# Side-chain changes in a minibinder against a putative Fis-like DNA-binding protein

A glutamate set among the nonpolar side chains of a helical surface marks the binding site on the target, a putative Fis-like DNA-binding protein from unclassified Nitrospinota. The binder is an 88-residue minibinder with three helices. All structures and binding outcomes described here are computed predictions, and none comes from an assay.

Target sequence: MKEIHGAKDKEGCSCTFEDVLKSKLQKHLSKMKHLNNGNLYDTIINLAEEPLIRMVLDETKGNQVKASEILGLNRNTLRKKIKDLKIKVK

Starting binder: MKKEELEDKITKILKEFAREMAEVLYEALKEEGLPYRKAVIAAFLFMLEFSIEAIELIEEGEEEEVEEVVKRYREFLRAYLKEFKKAQ

Predicted complex (target, then binder):
Amino acid sequence: MKEIHGAKDKEGCSCTFEDVLKSKLQKHLSKMKHLNNGNLYDTIINLAEEPLIRMVLDETKGNQVKASEILGLNRNTLRKKIKDLKIKVK
Amino acid sequence: MKKEELEDKITKILKEFAREMAEVLYEALKEEGLPYRKAVIAAFLFMLEFSIEAIELIEEGEEEEVEEVVKRYREFLRAYLKEFKKAQ
Repeated sequence: MKEIHGAKDKEGCSCTFEDVLKSKLQKHLSKMKHLNNGNLYDTIINLAEEPLIRMVLDETKGNQVKASEILGLNRNTLRKKIKDLKIKVK
Repeated sequence: MKKEELEDKITKILKEFAREMAEVLYEALKEEGLPYRKAVIAAFLFMLEFSIEAIELIEEGEEEEVEEVVKRYREFLRAYLKEFKKAQ
């Protein structure tokens, strides 16, 4: 069973969350060098986020307000992720 | 194996795995109140571990075994999320 260390509830900077993920990634870099030459973190994050957001949007039939409520995200944050991930919505 | 061919196979397999993880995480997010940030963290960590095992299988010419690894990690994620909820 995997544990998520370093993802403790610090208020403040989202850099703590990102720092934990980058640390975990760095431990595996030698095995993952085939995937990427420096954007592996972004690649994996986008792969993890896109299908989840798409699934919620399908459930809400493209209603981004309802999707943001289900995801627990600020509406503007969700809008930015949809644009950055190039997810088609109405 | 050519570098570009390996990267394409790995990317395709990771996309399939991410979709499998999303199904499990969506249920937890919707039904159990799992925060989005924690769902992404779990997906990221499981994708790292999966990718290591999948890359080894592809490099050894055992690409067909990857689907069993996907199924195993899907079950690992379900178990992890149930234990995570109980530990709250």

Each round changes binder residues in the best design so far and is compared with that design.

Round 1. Asparagine goes in place of Tyr36, and alanine in place of Glu56. Tyr36, in helix 2, hydrogen-bonds to target Glu49 and lies against Leu52, Leu71, Leu73 and Lys81, while Glu56 forms a salt bridge with target Lys31. Predicted affinity decreases sharply, and the starting design stays. The variant has no reliable binding pose. Loss of the well-surrounded ring is a likely cause, though the missing charge may contribute.

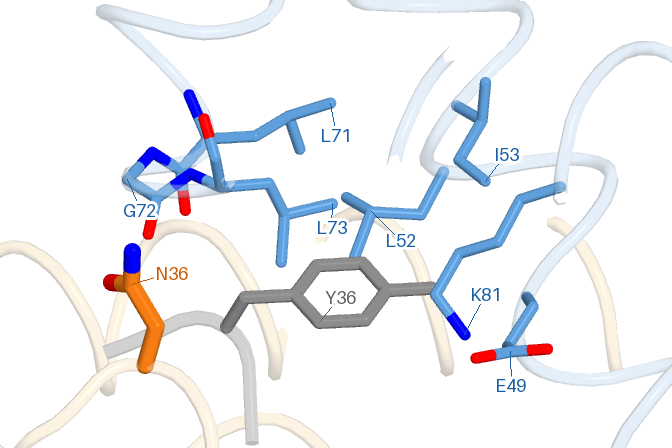
Asparagine (orange) in place of Tyr36 (gray), overlaid on the earlier pose, with target residues including Glu49, Leu52 and Leu71 in blue. The close-ups each come from a single predicted structure, whose polar contacts are dashed; the description keeps to bonds found in a majority of the models.

Round 2. Helix 1 receives arginine in place of Lys15, which touches target Leu47, and leucine in place of Tyr26, which touches target Met55, Val56 and Glu59. Predicted affinity increases, and both changes are kept. Arg15 still meets Leu47, and Leu26 retains Met55 and Val56. Binder Ala22 now reaches Met55, and binder Lys30 forms a salt bridge with Glu59. The smaller leucine may let the helix settle closer.

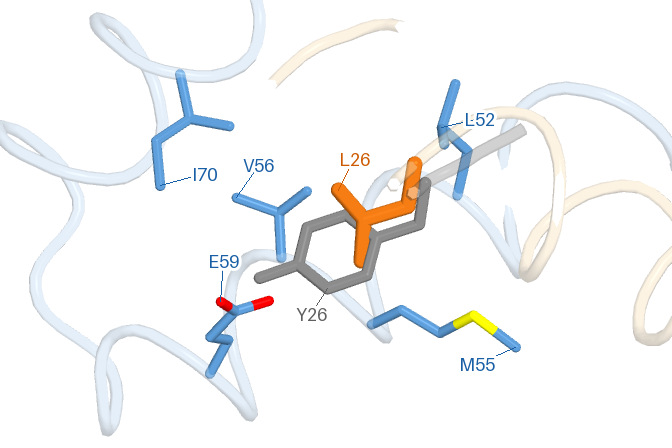
Leucine in place of Tyr26, near target Met55, Val56 and Glu59.

Round 3. The changes are leucine in place of Arg37, which rests on target Phe17, and glutamate in place of Ile52, which rests on target His28 and Lys31. The pair is expected to reduce affinity greatly and is dropped. Leu37 has no stable contact, while Glu52 hydrogen-bonds to His28 and pairs with Lys31. The binder shifts and the start of helix 1 leaves target His34, so the new polar bonds may not repay the lost packing.

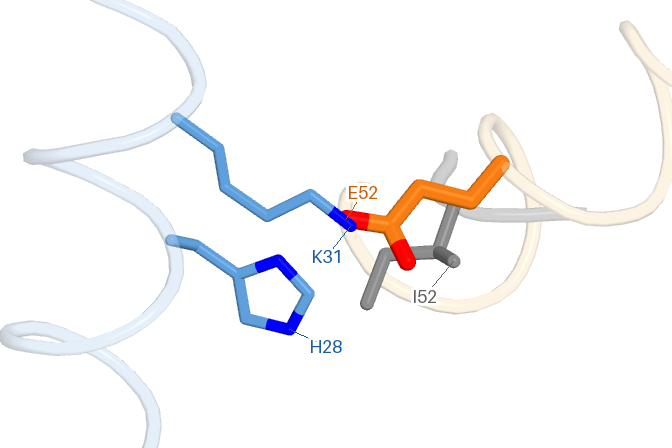
Glutamate in place of Ile52, with target His28 and Lys31.

Round 4. Phenylalanine is tried in place of Leu29, which contacts target Leu52, with threonine in place of Phe84, a helix 3 residue without lasting target contact. A large decrease in predicted affinity rules out the pair. No dependable pose emerges. The new ring may crowd the interface, or removing Phe84 may loosen the binder's own fold.

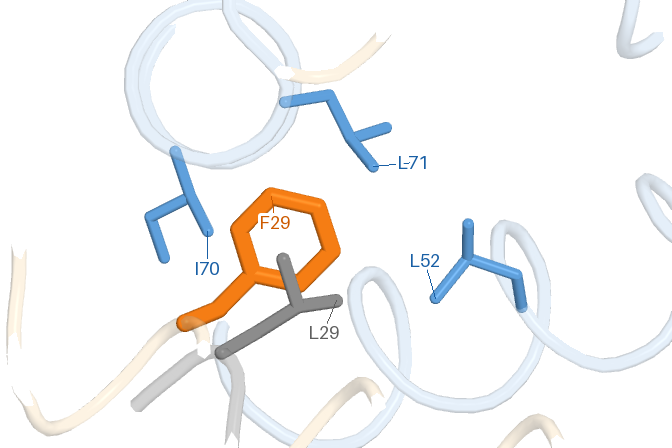
Phenylalanine in place of Leu29, near target Leu52, Ile70 and Leu71.

Round 5. This round puts glutamine in place of Arg37, beside target Phe17, and aspartate in place of Ala87, which has no regular target partner. Predicted affinity is essentially unchanged, and neither is adopted. Gln37 keeps the Phe17 contact and Asp87 gains none, suggesting that position 37 does not need a positive charge.

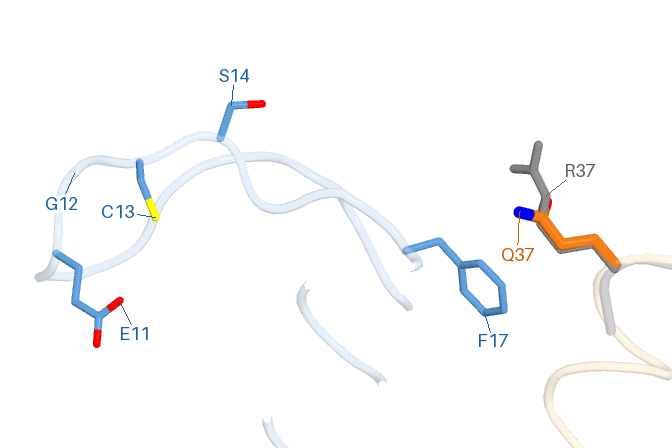
Glutamine in place of Arg37, near target Ser14 and Phe17.

Round 6. The binder takes tryptophan in place of Tyr36, the hydrogen-bond partner of target Glu49, and glutamine in place of Met47, which touches target Ile44. Predicted affinity decreases steeply, so both are discarded. Trp36 keeps the tyrosine's neighbors and adds target Ile53, but loses the hydrogen bond. Gln47 sets a polar amide against target Ile44 and Leu47. Either effect could account for the result.

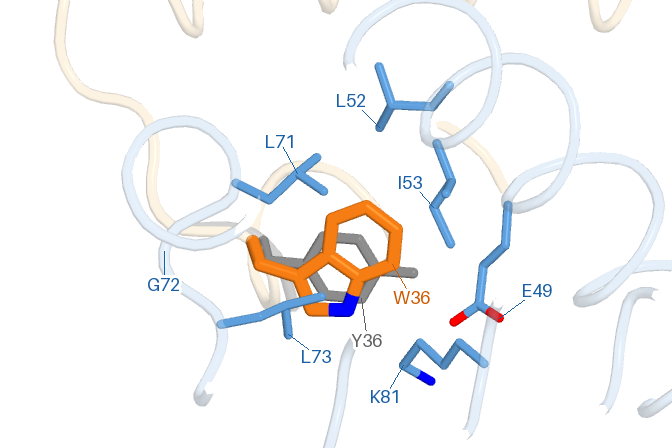
Tryptophan in place of Tyr36, among target Glu49, Leu52, Ile53, Leu71, Leu73 and Lys81.

Round 7. Tyrosine goes in place of Arg15, which lies along target Leu47, and valine in place of Ala22, which faces target Pro51, Leu52 and Met55. Together they are expected to reduce affinity severely and are set aside. The complex cannot be modelled with confidence. Branched valine may be too bulky where the helices meet, although the tyrosine could also be responsible.

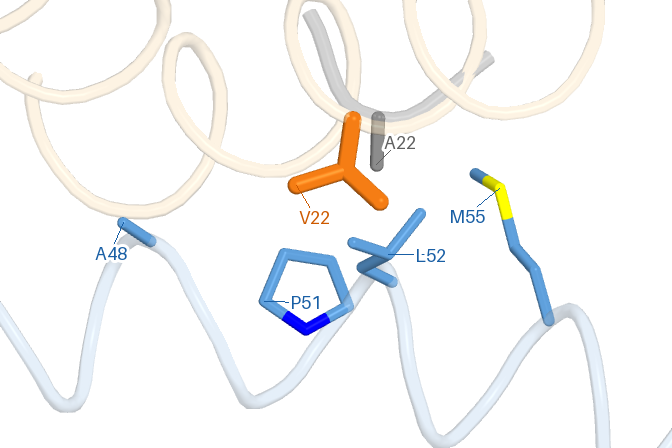
Valine in place of Ala22, overlaid on the earlier pose beside target Pro51, Leu52 and Met55.

Round 8. The changes are glutamate in place of Arg19, which grazes target Pro51 and Met55, and isoleucine in place of Val40, which sits against target Glu49. They are expected to enhance affinity, and both carry forward. Glu19 forms a salt bridge with target Arg54, despite lying near the like charge of target Glu50. Ile40 stays on Glu49, while binder Leu26 loses target Met55 and Val56. The new charge pair or the fuller side chain at position 40 may supply the gain.

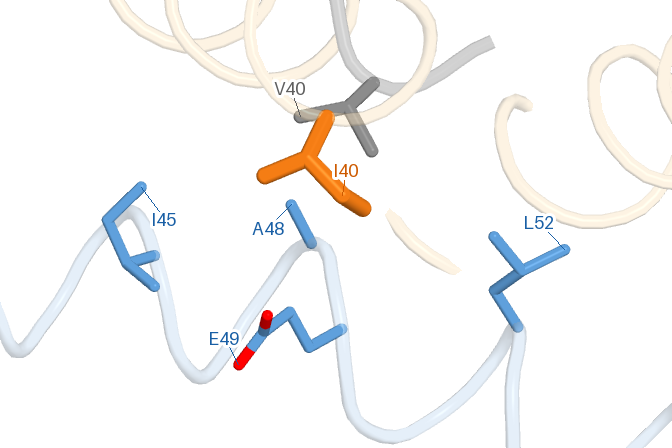
Isoleucine in place of Val40, near target Ile45, Ala48, Glu49 and Leu52.

Round 9. Methionine is tried in place of Phe44, and histidine in place of Ile55. Phe44 nestles among target Leu25, Tyr41, Ile44 and Ile45, whereas Ile55 only brushes target Lys31 and Met32. Predicted affinity decreases, and the best design so far stands. Met44 keeps the ring's partners except Leu25, and His55 makes no lasting contact. A flexible chain probably fills this hydrophobic patch less fully than a ring.

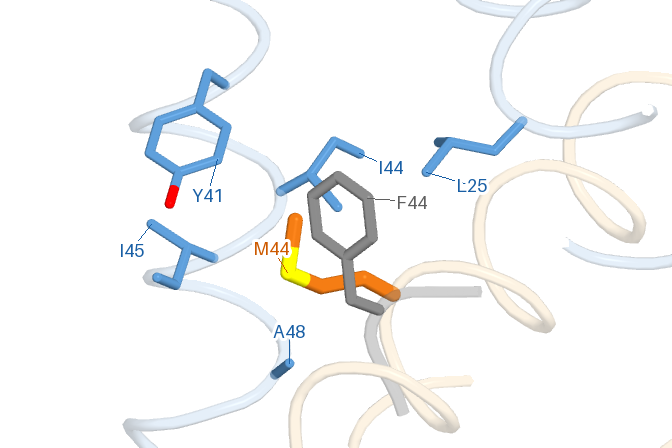
Methionine in place of Phe44, with target Leu25, Tyr41, Ile44 and Ile45.

Round 10. Glutamine goes in place of Phe44, in that same patch, and tyrosine in place of Ile52, which touches target His28. The pair is expected to reduce affinity and is not kept. Tyr52 remains on His28. Gln44 hydrogen-bonds to the backbone of target Ile45 but gives up Leu25, Tyr41 and Ile44, again suggesting that broad nonpolar coverage suits this patch.

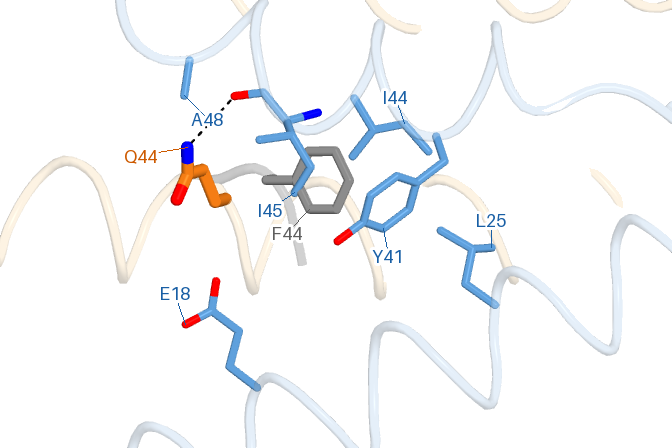
Glutamine in place of Phe44, with target Leu25, Tyr41, Ile44 and Ile45.

Round 11. Valine in place of Ala22, opposite target Pro51, Leu52 and Met55, now comes with aspartate in place of Glu56, which pairs with target Lys31. Predicted affinity decreases sharply, and both are dropped. Each new residue keeps its predecessor's partners, but binder Lys30 stops packing against target Glu59. The contacts explain little, though a second large loss involving Val22 suggests that space there is tight.

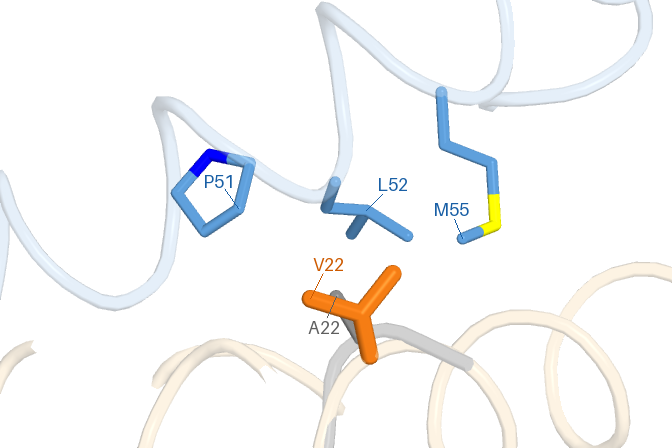
Valine in place of Ala22, facing target Pro51, Leu52 and Met55.

Round 12. The binder takes glutamine in place of Glu19, the salt-bridge partner of target Arg54, and glutamate in place of Lys38, which has no stable target contact. Predicted affinity holds about level, and neither change is retained. Gln19 skims target Pro51 and Met55, and Glu38 skims target Phe17. Losing the salt bridge may be offset by relief of the repulsion from target Glu50.

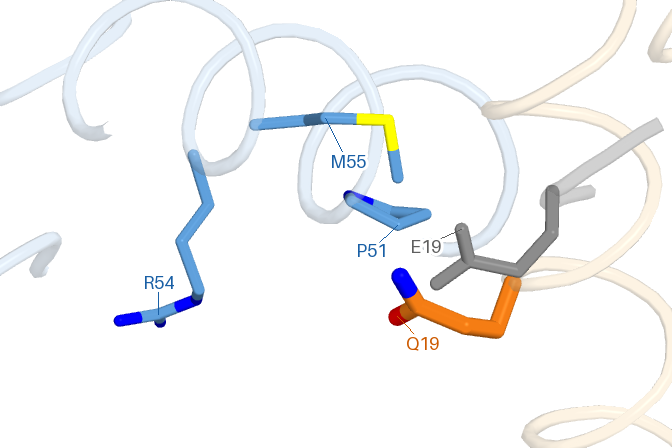
Glutamine in place of Glu19, near target Pro51, Arg54 and Met55.

Round 13. This round puts proline in place of Glu23, which contacts target Met55, and lysine in place of Arg37, by now without a steady partner. Predicted affinity increases, giving a new best design so far. Pro23 stays on Met55, and Lys37 remains free. Binder Leu26 regains target Met55 and Val56, and binder Leu29 reaches target Leu71, while some packing elsewhere is lost. Proline usually disturbs a helix, but here it may angle these leucines toward the target.

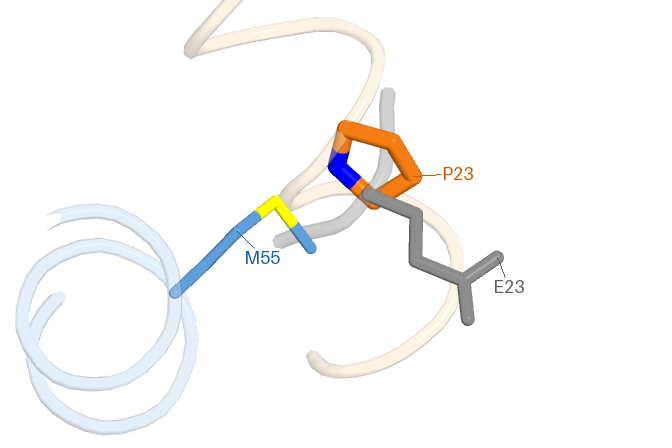
Proline in place of Glu23, beside target Met55.

Round 14. Serine goes in place of Lys3, which grazes target His34, and leucine in place of Lys38, which has no regular target contact. No appreciable effect on affinity is predicted, and the pair is left out. Ser3 is free, Leu38 meets target Phe17, and binder Leu6 and Ile10 reach target His34. These peripheral contacts appear to add little.

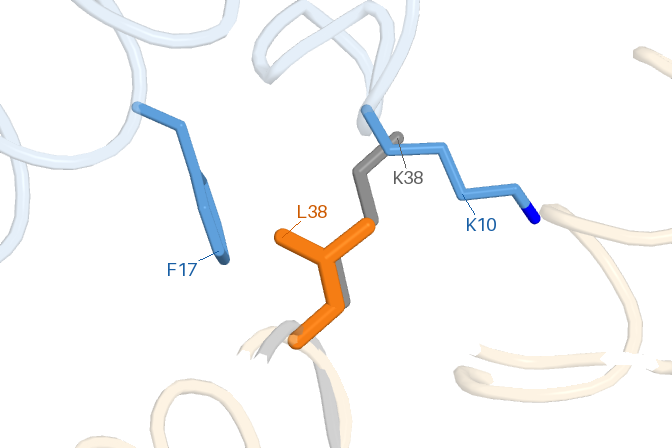
Leucine in place of Lys38, near target Lys10 and Phe17, with the earlier binder overlaid on the new pose.

Round 15. The changes are methionine in place of Glu19, now only lightly touching target Pro51 and Arg54, and phenylalanine in place of Ala22, which sits on Pro51. They are expected to reduce affinity greatly and are discarded. No trustworthy pose is found. As with valine, crowding at position 22 is plausible, though Met19 may play a part.

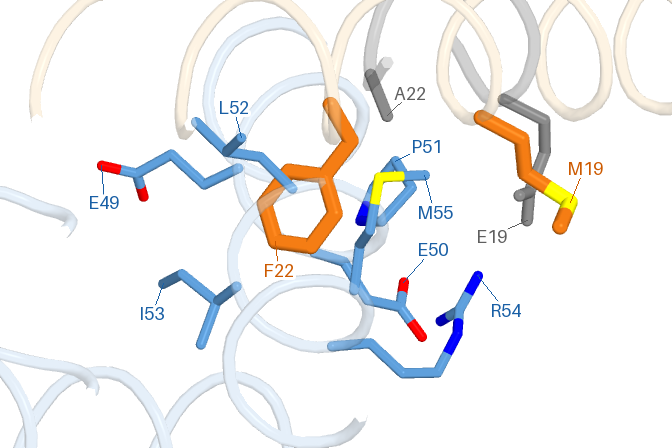
Phenylalanine in place of Ala22 and methionine in place of Glu19, overlaid on the earlier pose near target Pro51, Arg54 and Met55.

Round 16. Tryptophan is tried in place of Ile40, which contacts target Ile45 and Glu49, with isoleucine in place of Leu48, which brushes target Leu25 and Ile44. The decrease in predicted affinity is large, and neither is kept. The binder shifts, with Trp40 on target Leu52 and Leu71, and Ile48 on target Leu21, Leu25 and Ile44. Binder Leu26 loses target Val56 and binder Leu29 loses Leu71, suggesting that the bulky indole displaces helix 1.

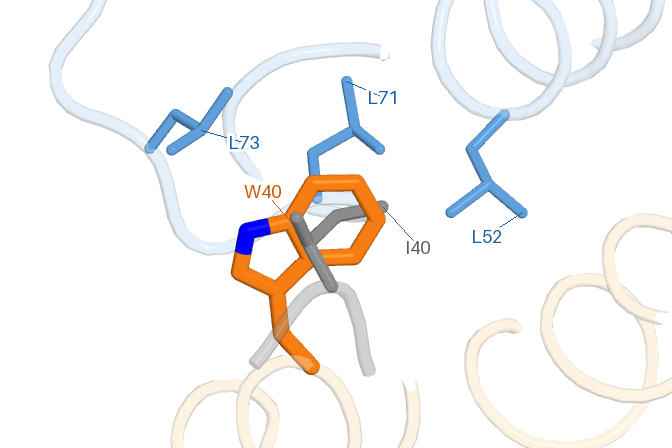
Tryptophan in place of Ile40, near target Leu52, Leu71 and Leu73, with the earlier binder overlaid on the new pose.

Round 17. Helix 1 receives glutamine in place of Ile10, currently without stable target contact, and tryptophan in place of Ala18, which touches target Leu47. Predicted affinity decreases steeply, and the pair is dropped. Gln10 reaches target Leu35, and Trp18 covers target Leu47 and Ala48. Binder Met47 loses Leu47 and binder Ile40 loses target Glu49, so the large ring may disturb the seating of helix 2.

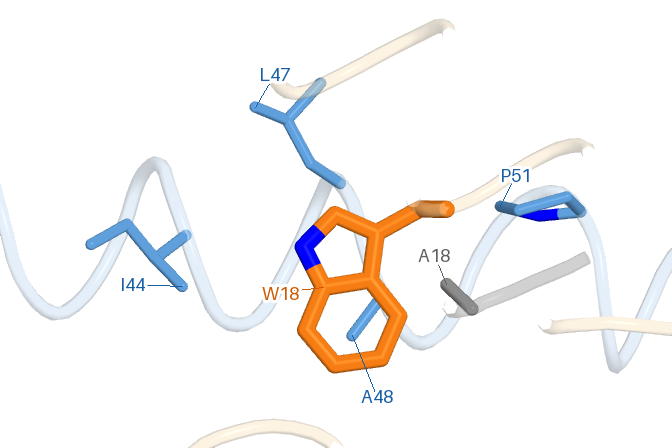
Tryptophan in place of Ala18, near target Ile44, Leu47, Ala48 and Pro51.

Round 18. Tyrosine goes in place of Met47, which lies across target Ile44, Leu47 and Ala48, and isoleucine in place of Val66, which has no steady target partner. Predicted affinity stays about the same, and neither is adopted. Tyr47 keeps Leu47 and Ala48, and Ile66 gains no contact. Position 47 seems to have room for an aromatic ring.

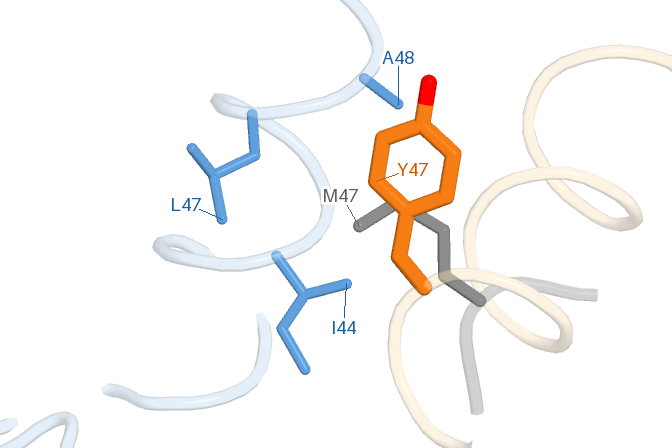
Tyrosine in place of Met47, with target Ile44, Leu47 and Ala48.

The best design overall comes from round 13 and carries Arg15, Glu19, Pro23, Leu26, Lys37 and Ile40. Its predicted affinity is far higher than that of the starting binder, and its interface is modelled with confidence.

Final binder: MKKEELEDKITKILREFAEEMAPVLLEALKEEGLPYKKAIIAAFLFMLEFSIEAIELIEEGEEEEVEEVVKRYREFLRAYLKEFKKAQ

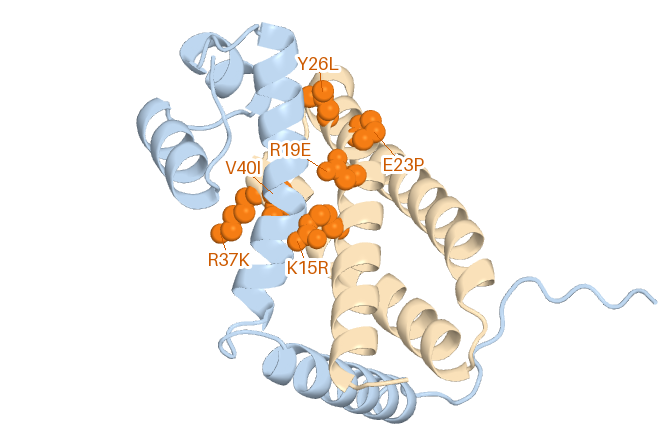
The final complex, with the target in pale blue, the binder in pale orange and the side chains that differ from the start as orange spheres.

The predictions favor a mostly nonpolar face built from binder helices 1 and 2, although the paired changes make each position's preference an inference. On helix 2, they favor tyrosine at 36, whose ring lies among target leucines while its hydroxyl can bond to target Glu49. They also favor a medium branched residue such as isoleucine at 40, phenylalanine at 44 against target Tyr41, Ile44 and Ile45, and methionine or tyrosine at 47. On helix 1, they favor small alanines at 18 and 22, opposite target Leu47 and Pro51, and leucines at 26 and 29, covering target Leu52, Met55, Val56 and Leu71. Proline fits at 23, and binder Lys30 pairs with target Glu59.

The changes to avoid are those that accompany predicted losses: extra bulk at binder positions 18, 22 or 29, tryptophan at 40, asparagine or tryptophan at 36, glutamine at 44 or 47, and possibly glutamate at 52. Overall, the predictions favor side chains sized to this hydrophobic surface over those that add contacts at the expense of existing packing.